Researcher: The target is a methyltransferase type 11 domain-containing protein from Anura.

Target sequence: MAAQLFEKMQFSLVYQKYMIPVSNAVINMIVSYVKEKTNEQPLDLALDVGCGTGRYTLPLAPHFKKVLGIDISDSQINVAKQNNTASNVSYMVAAAEKLPIKDDSVDLVNAGLAVHWFILDDFAGEVARVLKKNGCLALHGFHPSWEIKYKDLSQDLSKTISEVWDTLCQYAEETSNHVLTQYQNIYEAVTLKDKEWITDIPVTITMSISEILGFFQSVYMFQILLEKDVKEAEELIIETERRLRDILGEEADSVRLDVHMKHFCVLACKH

Starting minibinder sequence: SSLGISEEELDEIFGEFKRFFTPDPDGLSPEETKAVYRVFRSAALLHKTAYGPDASADDLRRNLFN

Modeller: All structures and effects on binding here come from predictions of the complex, and none is measured.

Researcher: What happens when the binder takes R38N and A43K, both in its second helix?

Modeller: The pair is expected to reduce affinity, so the starting design remains our template. Binder R38 rests against target E227 and V230, which the shorter asparagine hardly reaches. K43 meets target L13, where alanine had no lasting contact. The lost packing may outweigh that gain, but the effects of the two mutations cannot be separated.

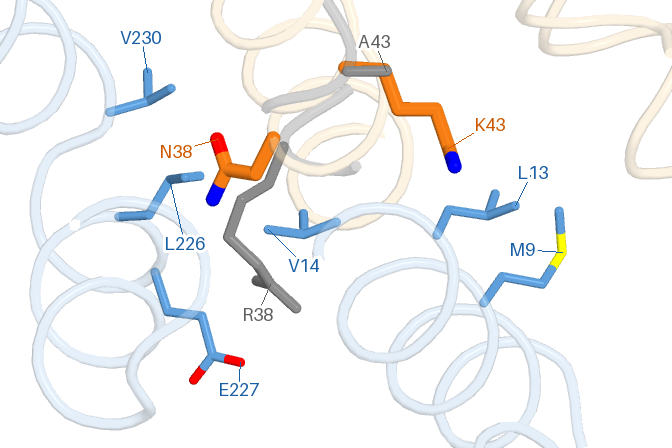
R38N and A43K near target L13, E227 and V230, with old side chains in gray, new ones in orange and target residues in blue. Dashes in these pictures mark polar contacts in a single prediction; the text counts only contacts that most of the models share.

Researcher: What about S42P, in the same helix?

Modeller: It is predicted to be very damaging. The binder's serine only grazes target Q217 and L226, yet with proline there is no reliable placement of the binder. Proline lacks the backbone NH needed for helical hydrogen bonding, so it probably distorts the helix that carries most of the interface.

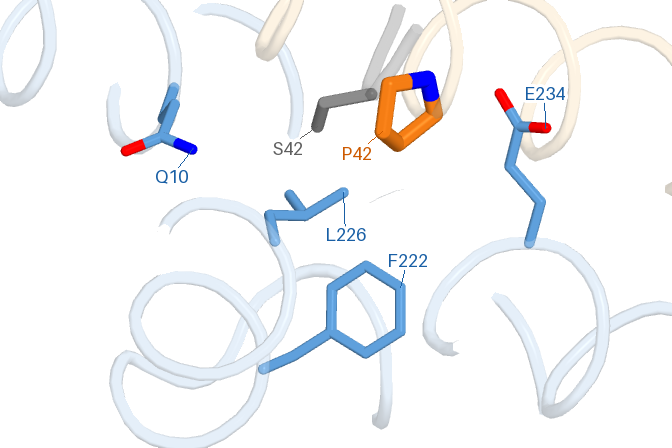
S42P beside target Q10, F222, L226 and E234.

Researcher: And A50E in the second helix, together with N63W in the third?

Modeller: The modelled interaction gets weaker. Binder A50 lies against target Y18 and hydrogen-bonds to it through the backbone. Glutamate also hydrogen-bonds to Y18 and adds a salt bridge to target K17, while binder position 63 has no stable contact before or after. The binder shifts, trading some packing and gaining salt bridges elsewhere. These contacts do not readily explain the decline.

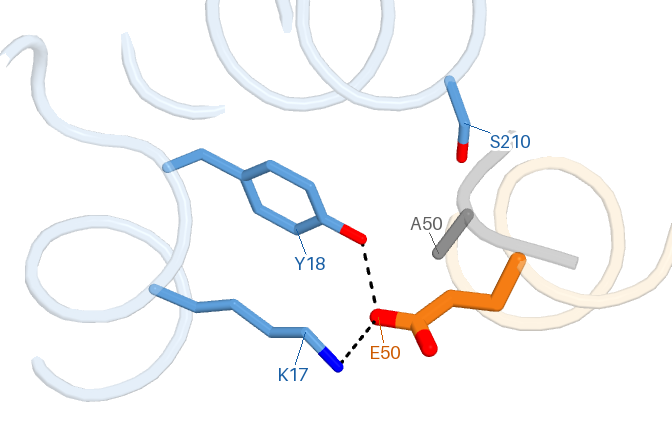
A50E with target K17, Y18 and S210.

Researcher: How does V36I fare, earlier in the second helix?

Modeller: It is predicted to be tolerated, with no clear gain, so the template keeps valine. Either side chain sits against target F6, and in the mutant binder F21 also reaches that ring. Valine seems to supply enough nonpolar surface already.

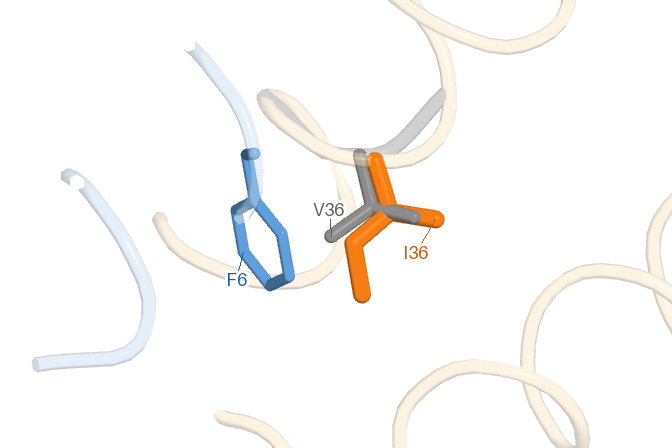
V36I next to target F6.

Researcher: What does R41S do?

Modeller: It is expected to reduce affinity sharply. From the binder's second helix, R41 lies along target V230 and forms a salt bridge with target E234. Serine has neither the reach nor the charge for those roles, which may be why the mutant has no dependable docked position.

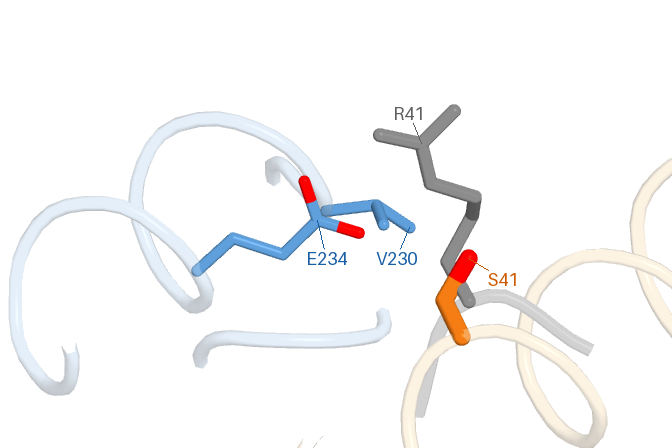
R41S with target V230 and E234.

Researcher: And V39M, on that helix too?

Modeller: Predicted binding is about the same, and the template stands. Valine just brushes target Q10, whereas the longer methionine reaches target A3 and E7. The binder moves, bringing its L46 onto target Y15 and taking its E32 off target A2. The new contacts appear to rearrange the interface without net benefit.

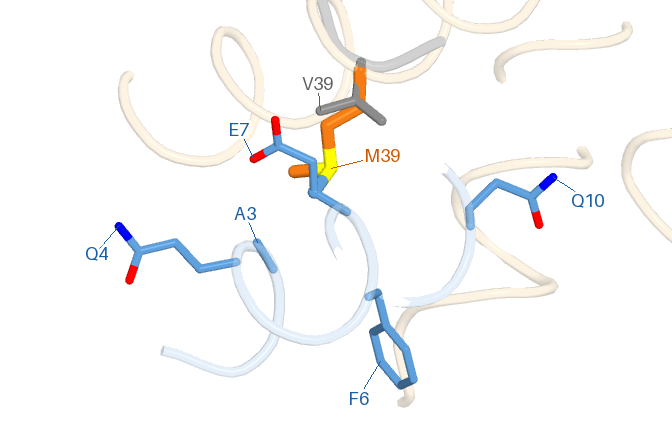
V39M among target A3, F6, E7 and Q10.

Researcher: What if the binder's E32 is shortened, with E32D?

Modeller: The calculation is essentially indifferent, so glutamate stays. Near the start of the second helix, E32 leans on target A2 and F6, while aspartate keeps the charge but holds no regular contact. That packing probably contributes little.

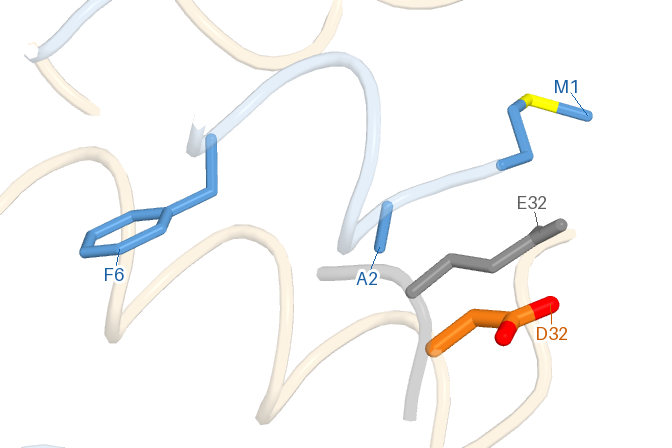
E32D near target M1, A2 and F6.

Researcher: How about R38W, with L64M in the third helix?

Modeller: This mutant is strongly disfavored by the calculation. In the template, R38 contacts target E227 and V230, and L64 only skims target L13. The mutant complex is too uncertain for its contacts to be read. A rigid tryptophan may fit poorly where flexible arginine lay, but L64M could share the blame.

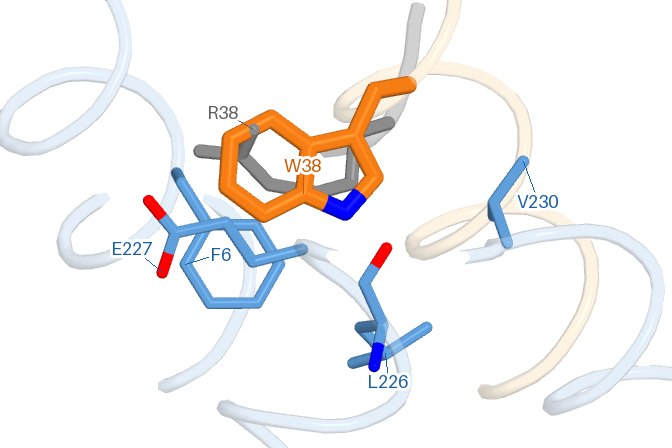
R38W with target F6, L226, E227 and V230.

Researcher: What comes of P23R in a loop and L45N in the second helix?

Modeller: Together they are predicted to impair binding severely, leaving no trustworthy arrangement of the complex. Binder P23 scarcely meets target L5, but L45 nestles among target Q217, F222, E234, I237 and I238. Putting a polar amide into that partly hydrophobic pocket is the likelier cause, though the pairing leaves this unproven.

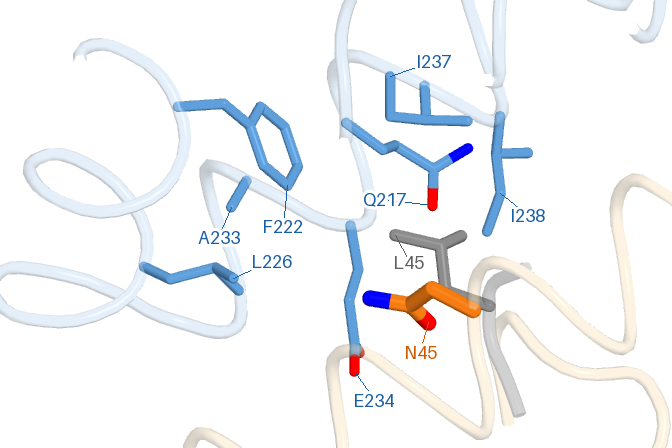
L45N among target Q217, F222, E234, I237 and I238.

Researcher: Back at position 42, what does S42H do?

Modeller: It is expected to enhance affinity, and this mutant becomes the template. Where serine made only glancing contact, histidine hydrogen-bonds to target Q10 and Q217 and sets its ring against target F222 and L226. Binder T49 also gains packing with target Y18. A flat ring bearing polar nitrogens plausibly suits this mixture of amides and hydrophobic side chains.

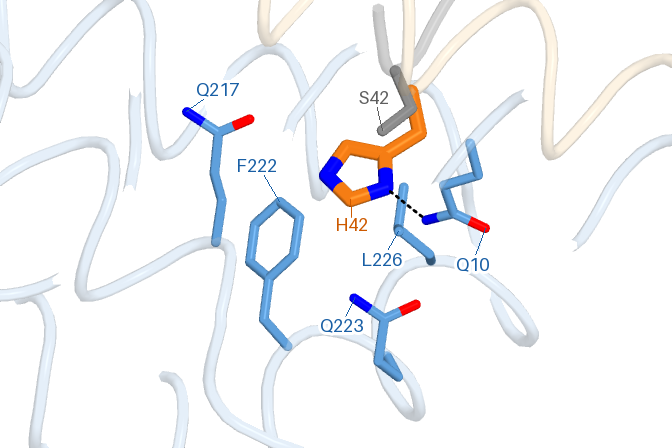
S42H with target Q10, Q217, F222 and L226.

Researcher: On that template, what about F21L in the first helix with L45A?

Modeller: The modelled interaction gets much weaker, and the binder cannot be placed with confidence. In the template, F21 touches target F6 and M9, while L45 occupies the pocket by target F222, I237 and I238. Both mutations remove nonpolar surface, so either or both could be responsible.

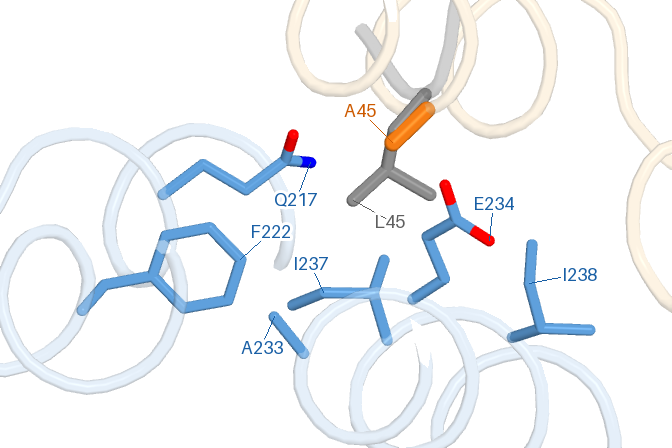
L45A laid onto the template's pose, with target Q217, F222, I237 and I238.

Researcher: And R38V combined with L45H?

Modeller: That combination is predicted to be highly damaging. Binder R38 now lies across target L226, E227 and V230, and L45 holds its usual pocket, but the mutant yields no credible binding geometry. I suspect that polar, flat histidine replaces leucine poorly, in keeping with the other mutants that lose L45. Each of them carries a second mutation, however.

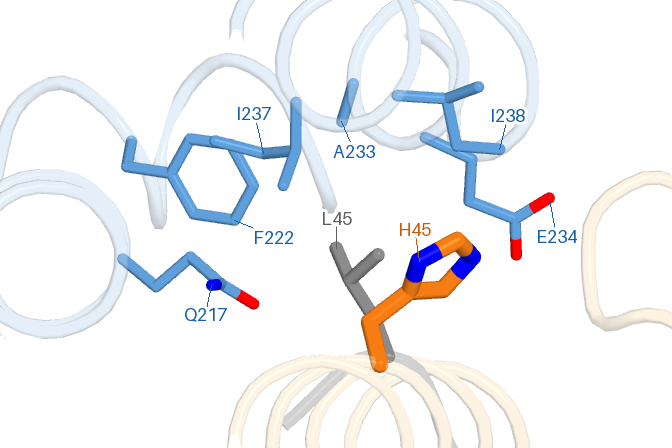
L45H surrounded by target Q217, F222, E234, I237 and I238.

Researcher: What does L64V do by itself?

Modeller: It is predicted to impair binding. The binder's leucine has only marginal contact with target L13, valine has none that persists, and binder T49 comes away from target Y18. The direct change is small, so the effect may be indirect: valine is shorter and less suited to a helix, and could support the binder's fold less well.

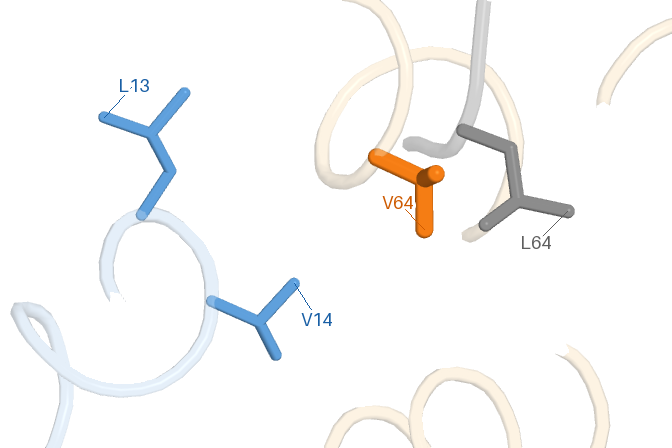
L64V near target L13 and V14.

Researcher: And its neighbor, with N63S?

Modeller: The modelled interaction holds about level, so the mutation is not kept. Asparagine lightly touches target L13 and K17, whereas serine hydrogen-bonds to K17. Meanwhile target Y18 loses its packing with binder T49 and its hydrogen bond to the backbone of binder A50. The gain and losses may cancel.

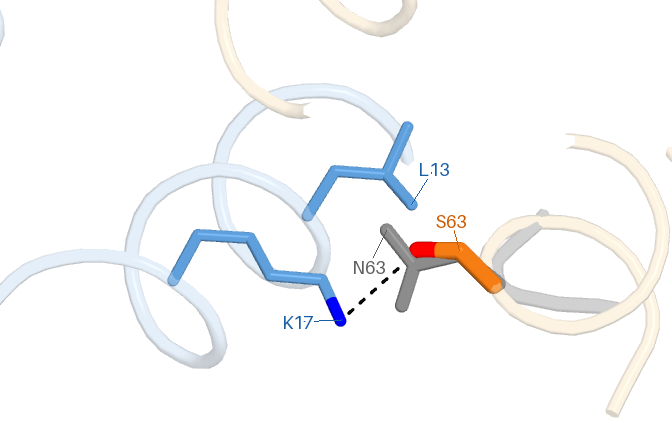
N63S with target L13 and K17.

Researcher: How does R38I fare alone?

Modeller: It is predicted to be advantageous, and joins H42 in the template. Isoleucine keeps arginine's contacts with target L226 and E227 but gives up V230. Elsewhere, binder H42 loses its hydrogen bond to target Q10, and binder T22 and T49 part from target F6 and Y18, respectively. The contacts alone do not explain the gain, though a compact hydrophobic side chain may be a better partner for L226.

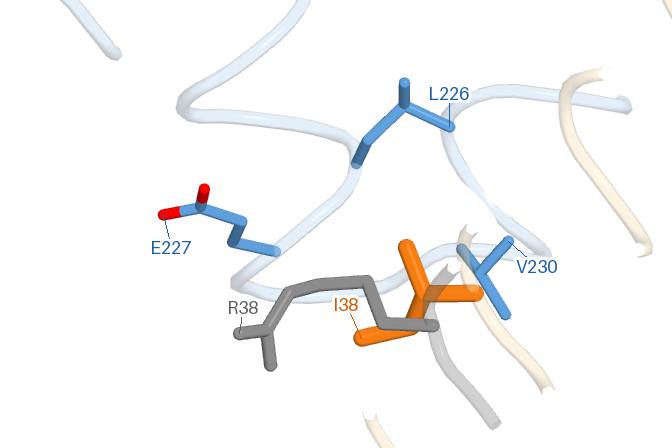
R38I beside target L226, E227 and V230.

Researcher: What about A35E and K48R, toward opposite ends of the second helix?

Modeller: The pair is favored by the calculation, and both enter the template. Binder position 35 stays peripheral, brushing target M1 and A2 in place of F6. Like lysine, R48 rests on target I238 and forms a salt bridge with target E241. The binder shifts so that its F21 meets target K8, its L46 meets target Y15, and its V39 moves from target Q10 to L5. Arginine's broad charged group may pair better with E241, but neither mutation can be credited alone.

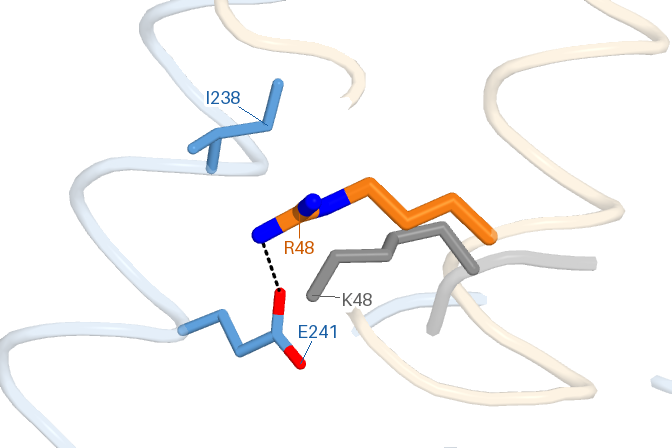
K48R with target I238 and E241.

Researcher: What if R48K restores the lysine, alongside F17M in the first helix?

Modeller: That is expected to reduce affinity, so the template is unchanged. Binder M17 reaches target F6, where the template's phenylalanine has no consistent contact. K48 still touches target I238 but lacks the salt bridge to E241, and binder V39 leaves target L5. This fits a preference for arginine in the shifted pose, although F17M may contribute.

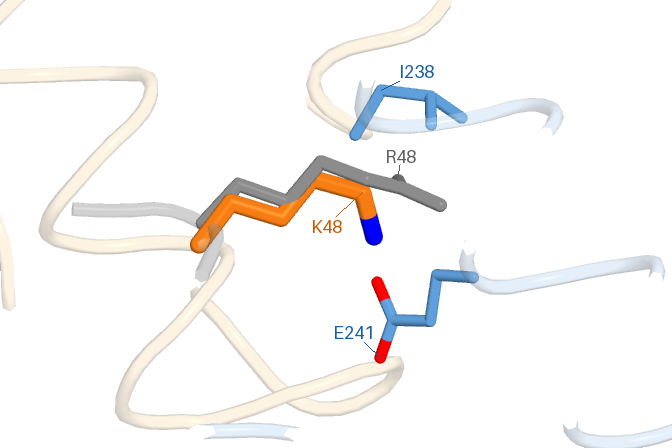
R48K beside target I238 and E241.

Researcher: And H42I?

Modeller: The modelled interaction gets far weaker. Binder H42 fits against target Q217, F222 and L226, and isoleucine retains only L226. The salt bridge from binder E7 to target K231 also goes, as do the contacts of binder F21 and V39 with target K8 and L5. Hydrophobic bulk alone seems insufficient here. Histidine's ring may span the site in a way that neither small serine nor branched isoleucine can.

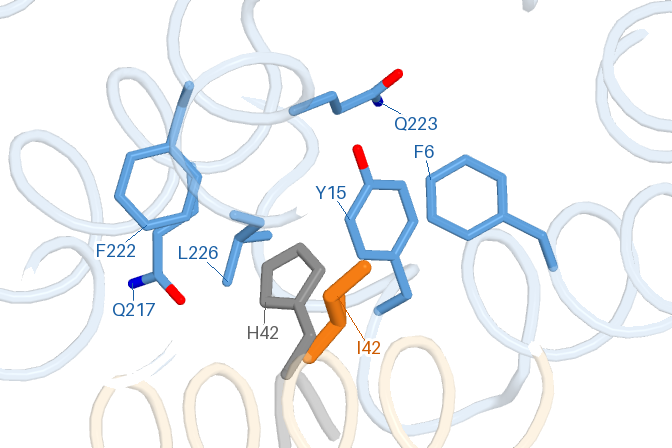
H42I among target Y15, Q217, F222 and L226.

Researcher: Which design comes out best overall?

Modeller: The template carrying A35E, R38I, S42H and K48R. It is predicted to bind far better than the starting design, and its interface is modelled with confidence.

Final sequence: SSLGISEEELDEIFGEFKRFFTPDPDGLSPEETKEVYIVFRHAALLHRTAYGPDASADDLRRNLFN

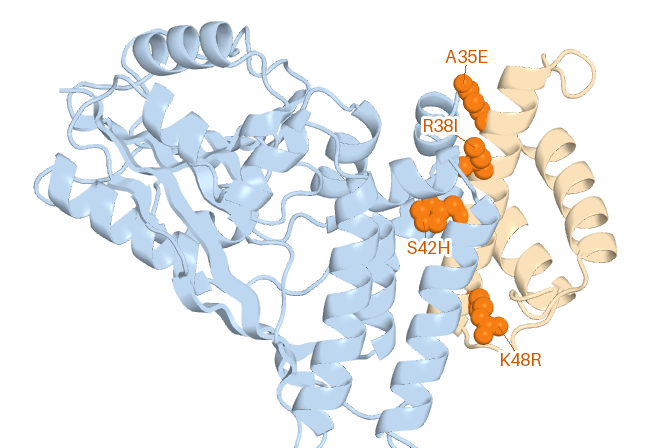
The whole final complex, with the target in pale blue, the binder in pale orange and side chains that differ from the start as orange spheres.

Researcher: So what does this target want from a binder?

Modeller: The predictions favor an intact second helix that covers the target's hydrophobic side chains and pairs with the acidic ones nearby. Single mutations give the clearest support to three binder residues: isoleucine at 38 against target L226, arginine at 41 reaching target V230 and E234, and histidine at 42 against target Q217, F222 and L226.

Paired mutations suggest keeping leucine at 45 in the pocket by target F222, I237 and I238, and arginine at 48 opposite target E241. Binder L46, T49 and A50 extend the modelled interface over target Y18, and leucine is preferred to valine at binder position 64 despite little direct contact. Binder positions 32, 36, 39 and 63 tolerate the single substitutions considered.

The predictions argue against proline or isoleucine at 42 and serine at 41, and, less directly, against a small or polar residue at 45 and asparagine or tryptophan at 38. An added hydrogen bond or salt bridge is no guarantee of better predicted binding, so each needs weighing against what changes across the rest of the interface.